An arginine on a helix near the C terminus of UPF0758 protein CT0611, from Chlorobaculum tepidum, marks the site considered here. Around it lie several aspartates, a histidine, scattered nonpolar side chains and a loop from the N-terminal end of the chain. The binder is a nanobody of 117 residues.

Target sequence: MNLKVKGARDVFEYMKGRIPDETKEHLFVLFLSTKNQILRHETITIGTLTASLIHPREIFKAAIRESAHSIILVHNHPSGDVQPSNADKQVTSILKKAGDLLQIELLDHVIVGNNDWFSFRDHALL

Starting binder sequence: QLQLVESGGGLVQAGGSLRLSCTASGSIQAMGWFRQGPGKEREFVASITGVHGQLQYVDSVKGRFTISRDNAKNTLYLQMNSLKSEDTAVYYCAARDWGYEHDYDHWGKGTRVTVSS

Structure prediction before any mutation:
Amino acid sequence: MNLKVKGARDVFEYMKGRIPDETKEHLFVLFLSTKNQILRHETITIGTLTASLIHPREIFKAAIRESAHSIILVHNHPSGDVQPSNADKQVTSILKKAGDLLQIELLDHVIVGNNDWFSFRDHALL
Amino acid sequence: QLQLVESGGGLVQAGGSLRLSCTASGSIQAMGWFRQGPGKEREFVASITGVHGQLQYVDSVKGRFTISRDNAKNTLYLQMNSLKSEDTAVYYCAARDWGYEHDYDHWGKGTRVTVSS
């Protein structure tokens, strides 16, 4: 069954139990249908996020293969602090620009912690 | 229909302080302050979400501006300290309904802040 995401809370709930090792930082991409249903997710990186580890062509190659209408980035901070780092902002900016060019929208970037989340879109960072 | 009404703008000397208020006609999930300086595009200033009270500020105002809200009064505040001439702008309160099918599509008319040197 494909879960429809209406907002960042649904992304947070989807990720519960789907992070293999919460002591490590993971970056995921969710591929979404035109109805904002999660088609699947894919792990992009494990470990400290840096812009040099992000390859837009590999992410959007996967998005095209999935026929995704849009994507959402998700990552966890093992500390539980959900405030974005400068690296988080840089990665988001790069993928936003690539998605705008390819017309596969980066709909949000959600940072998940223990019991809360931070949404780039809710804070007008997207 | 949600209405946002700003107040508190005015003329202030550099180094001074102002407190902006924005009263909403109903509760909302995310609110923020944006500003548009002379000859510039509108830019994000600060935001607060309704779910967890997460805050975000543009780098140029960190340490000087404080966003807060009073949920009982549906009022958003922006305390602006150590004002600089670069802070001169029309300040807008904006709101976004929860969910990805919404955008920041509720805007006040703006309140003018002028910082004289």

All structures and effects described here are computed, and none is measured in the laboratory. In the starting model, binder Y100 lies between that arginine, target R121, and the loop containing target V5, K6 and G7, while binder residues 52 to 56 meet the surface around target Q83, D116 and F118. Each step is applied to the baseline, meaning the best design so far, and is judged against it.

The first step, Y104S, leaves predicted affinity diminished relative to the baseline. Binder Y104 hydrogen-bonds to the backbone of target D122 and rests against target A124, whereas the serine variant cannot be placed reliably on the target. Serine keeps a hydroxyl but probably lacks the reach to use it in the same way. Tyrosine stays.

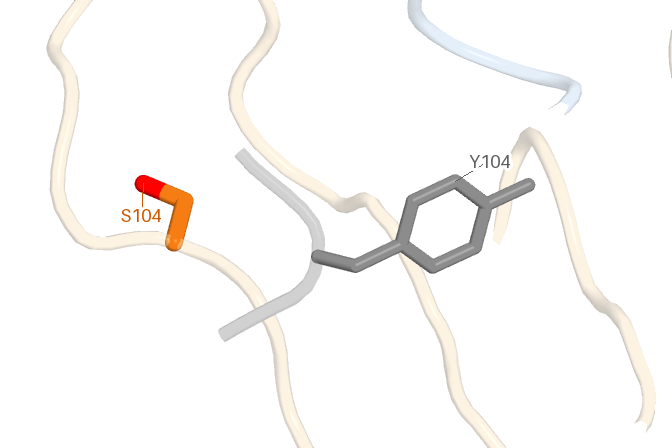
Y104S, with the old binder laid onto the new pose and no target residue near enough to draw; close-ups show the old side chain in gray, the new one in orange and target residues in blue. Throughout, dashed lines are the polar contacts of just the one model drawn; the text follows the consensus of the predictions, so the two can differ.

For W98Y, the computed result is much tighter binding. Binder W98 lies against target K6, G7 and D10 without hydrogen bonding to them. Tyrosine packs against target K6, G7 and R9, and hydrogen-bonds to the backbone of G7, R9 and D10 and to the D10 side chain. The target loop turns into a helix here, and the first turn of a helix offers unpaired backbone amides, which plausibly suit a phenolic hydroxyl. W98Y enters the baseline.

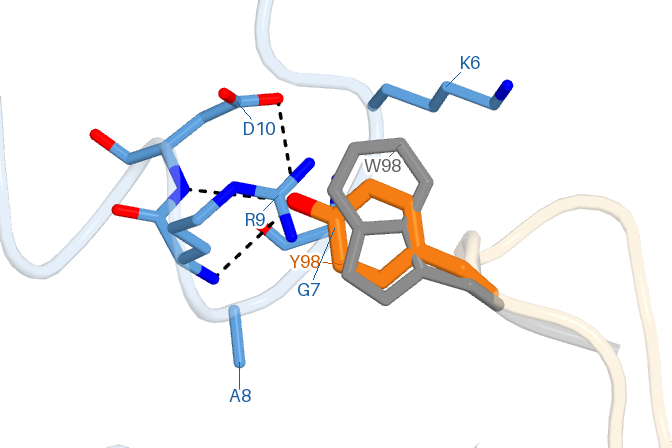
W98Y beside target K6, G7, A8, R9 and D10.

Put simply, H52L is predicted to make the binder hold the target far less tightly. Binder H52 sits against target D116, and with leucine the arrangement of the complex becomes uncertain. A polar imidazole is likely a better neighbour for a carboxylate than a hydrocarbon is, and the baseline keeps it.

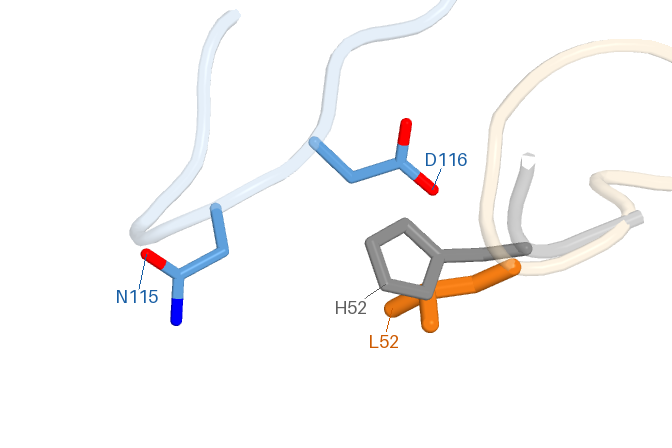
H52L with target N115 and D116.

The replacement Y98F registers a large fall in predicted affinity. It removes only the hydroxyl of binder Y98, the residue that bonds to target G7, R9 and D10, yet no dependable binding mode remains. Since tryptophan and phenylalanine both do much worse than tyrosine, an aromatic ring alone appears insufficient at this position. Y98 is retained.

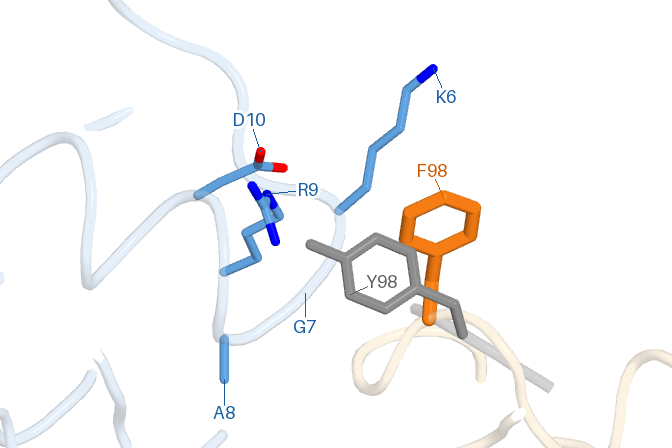
Y98F and the target segment from K6 to D10.

With H102D, modelled affinity stands far below that of the baseline. Binder H102 only grazes target R121, and the aspartate variant has no well-defined position on the target. So slight a contact does not explain the loss. Although aspartate might seem a natural partner for arginine, the site also carries several aspartates of its own, which could disfavor another negative charge. Histidine remains.

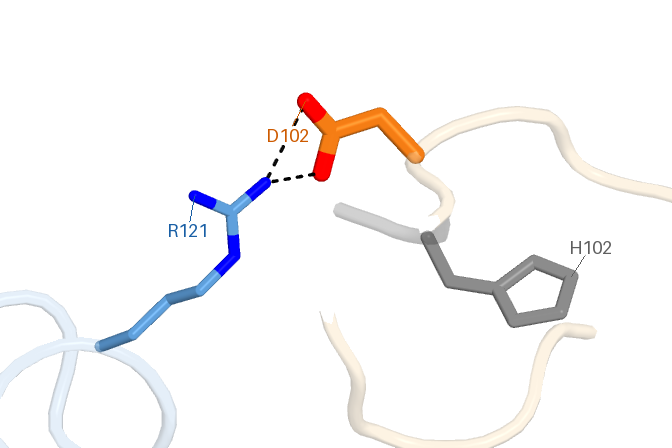
H102D near target R121.

The calculation for Q56H gives much tighter binding. Glutamine and histidine at binder position 56 touch the same target residues, F118, H123 and L125, so the contacts leave the gain unexplained. One possibility is that a flat, less flexible ring fits this partly aromatic patch better. The baseline now carries W98Y and Q56H.

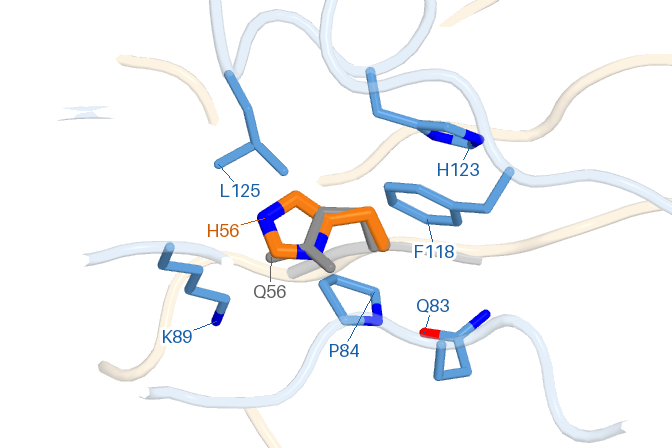
Q56H among target Q83, P84, K89, F118, H123 and L125.

Together, H56Q and Y104N are expected to make the binder adhere much less tightly. Binder H56 had covered target F118, H123 and L125, and binder Y104 had bonded to the backbone of target D122; the double variant cannot be positioned with confidence. Undoing the previous gain presumably accounts for some of the loss. However, the earlier design with Q56 did have a defined interface, which suggests that shortening residue 104 is again harmful. Neither replacement is kept.

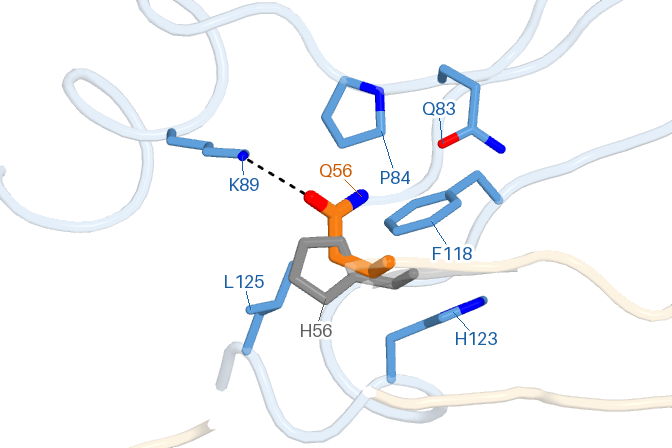
H56Q with target Q83, P84, K89, F118, H123 and L125.

For Q54S, predicted affinity is essentially flat. Binder Q54 packs against target V82 and D116 and hydrogen-bonds to target Q83 and D116, while serine bonds to target H123 instead. Elsewhere, binder A30 meets target D122 and binder V51 meets target R9 and W117, but binder R96 stops packing against target R121. These gains and losses seem to cancel, and the baseline is unchanged.

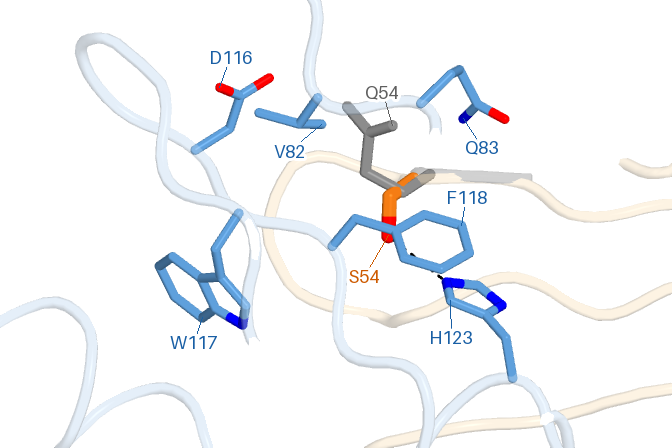
Q54S amid target V82, Q83, D116, W117, F118 and H123.

The pair Q54Y and L55Y leaves predicted affinity improved over the baseline. Binder Y54 spreads across target V82, Q83, D116 and F118 and preserves a hydrogen bond to D116. Binder Y55 keeps the bond from its own backbone to target Q83 and adds packing against that residue. Binder A30 also gains contact with target D122, although binder H52 loses a bond to the backbone of target N115 and binder H56 leaves target F118. Broader coverage by the rings may underlie the gain, but their contributions cannot be separated. Both are carried forward.

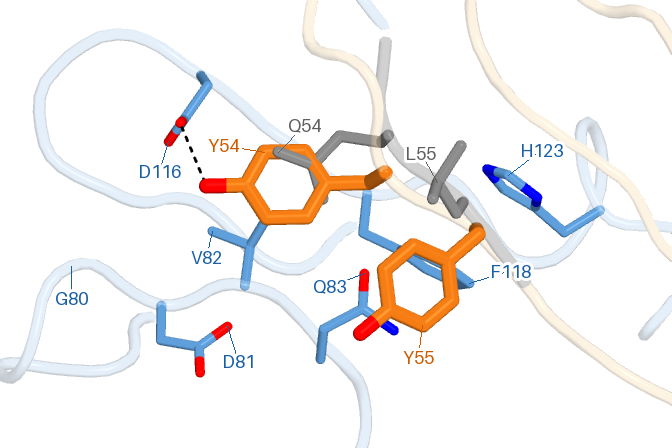
Q54Y and L55Y with target G80 to Q83, D116, F118 and H123.

Computed binding for Q29M with Y54F is much weaker. Binder Q29 hydrogen-bonds to target D122, whereas methionine merely brushes target R9. Binder F54 still touches target V82 and D116, but lacks the tyrosine's bond to D116 and its packing against Q83 and F118. Binder A30, H52 and Y55 lose packing too, and new contacts from binder H56, R96 and H102 evidently do not compensate. Each replacement removes a polar group from beside a target aspartate, so either could be responsible. Both are discarded.

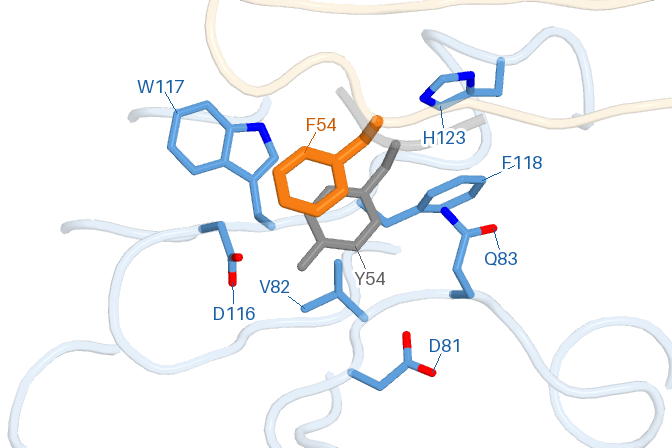
Y54F with target D81, V82, Q83, D116, W117, F118 and H123.

In plain terms, Q29R with Y100W is predicted to make the binder stick more tightly. Binder R29 exchanges the glutamine's bond to target D122 for a salt bridge with target D116, and it packs against target W117 while bonding to its backbone. Binder W100, like the tyrosine, lies among target V5, K6, G7, I72, L107, D108 and R121, hydrogen-bonding to D108 and, through its own backbone, to K6 and R121. It gives up a bond to the backbone of target A8 and adds contact with target V11.

Meanwhile, binder Y54 reaches target D81 but no longer bonds to target D116, and binder H52 stops packing against D116. The new charge pair, a fuller fit of the indole in a largely nonpolar pocket, or both may explain the improvement. Both replacements join the baseline.

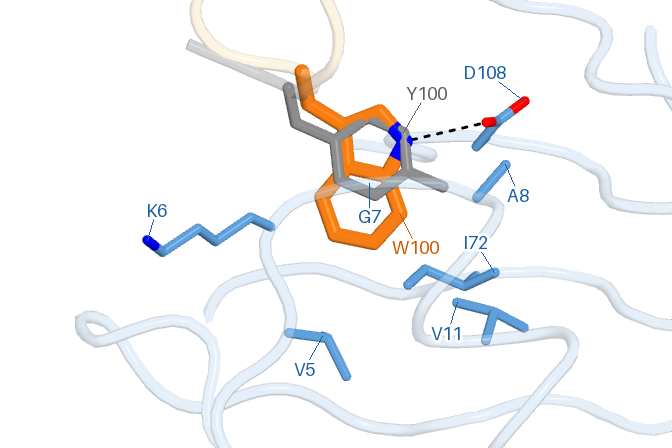
Y100W among target V5, K6, G7, A8, V11, I72 and D108.

The combination of Y55H and W100N sends predicted affinity sharply down. In the baseline, binder Y55 engages target Q83 and binder W100 occupies the pocket between target K6, D108 and R121; after the change, the model offers no trustworthy placement. Asparagine is probably too small and polar for that pocket, though a cost from histidine at position 55 cannot be excluded. The baseline stands.

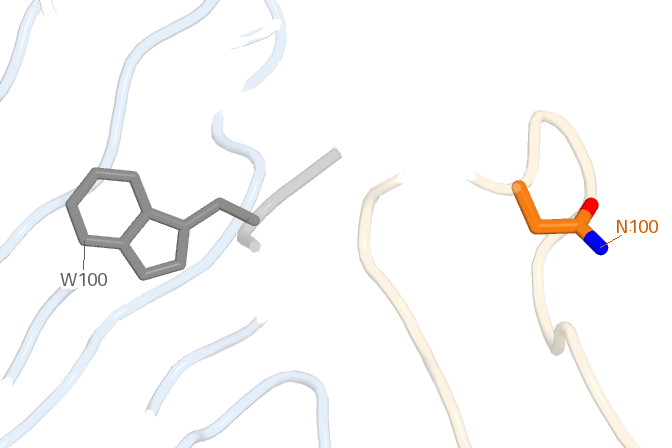
W100N, with the old binder superimposed on the new pose and no target residue close enough to be shown.

After G50K and R96L, modelled affinity is greatly diminished. Binder G50 lies just within reach of target D116, but lysine finds no stable partner. Binder R96 forms a salt bridge with target D122 and packs against target R121 despite their like charges, whereas leucine makes only marginal contact with D122. Binder T49 lets go of target H123 and binder A30 of target D122, although binder H52 and Y54 gain hydrogen bonds. Loss of the salt bridge is a plausible cause, as is added bulk in place of glycine. Neither replacement is adopted.

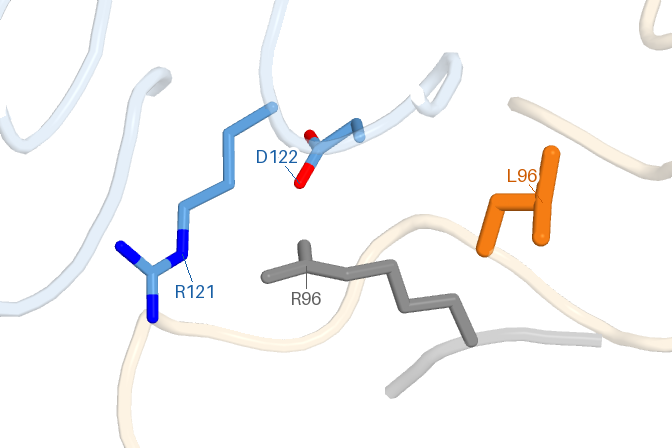
R96L beside target R121 and D122.

For Y54M with Y55N, the computation indicates weaker binding. Binder M54 retains the nonpolar partners, target V82 and F118, but loses target D81, Q83 and D116. Binder N55 keeps its backbone bond to target Q83 without the packing. Binder R29 also loses its salt bridge with target D116 and its bond to target W117, and now lies near the like-charged target R9. Despite new contacts from binder T49 and H52, the tyrosines appear to support this region better, and they remain.

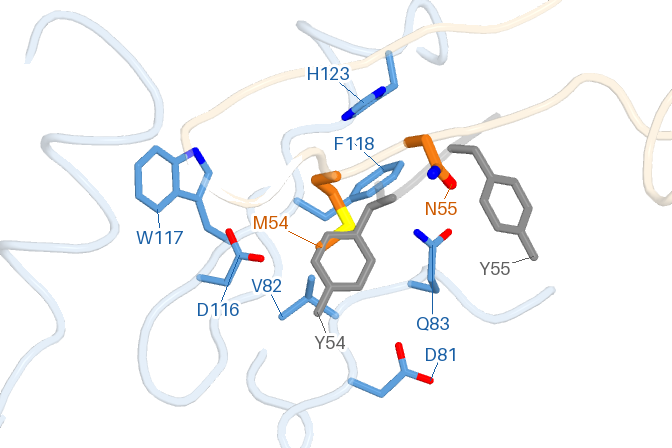
Y54M and Y55N with target D81 to Q83, D116 to F118 and H123.

The best design of the series carries Q29R, Q54Y, L55Y, Q56H, W98Y and Y100W. Its interface is modelled with confidence, and its predicted binding is far better than that of the starting design.

Its sequence is: QLQLVESGGGLVQAGGSLRLSCTASGSIRAMGWFRQGPGKEREFVASITGVHGYYHYVDSVKGRFTISRDNAKNTLYLQMNSLKSEDTAVYYCAARDYGWEHDYDHWGKGTRVTVSS

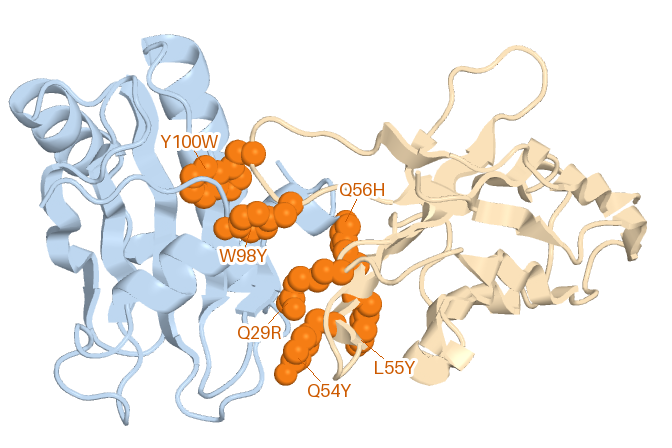
The whole final complex, with the target in pale blue, the binder in pale orange and the side chains that differ from the start as orange spheres.

The predictions favor a binder that meets this target with rings able to form hydrogen bonds. The clearest cases, each tested alone, are tyrosine at binder position 98, against the helix start around target R9 and D10, and histidine at 56, against target H123 and L125. Single replacements also support keeping tyrosine at binder position 104 and histidine at 52 and 102. On the less direct evidence of paired replacements, the predictions favor a large aromatic residue at binder position 100 for the pocket by target D108, tyrosines at 54 and 55 over target V82 and Q83, and arginines at 29 and 96 opposite target D116 and D122. They disfavor removing the hydroxyl at binder position 98, shrinking the aromatic residues, placing an acid at 102, and putting nonpolar side chains where polar ones meet the target's aspartates.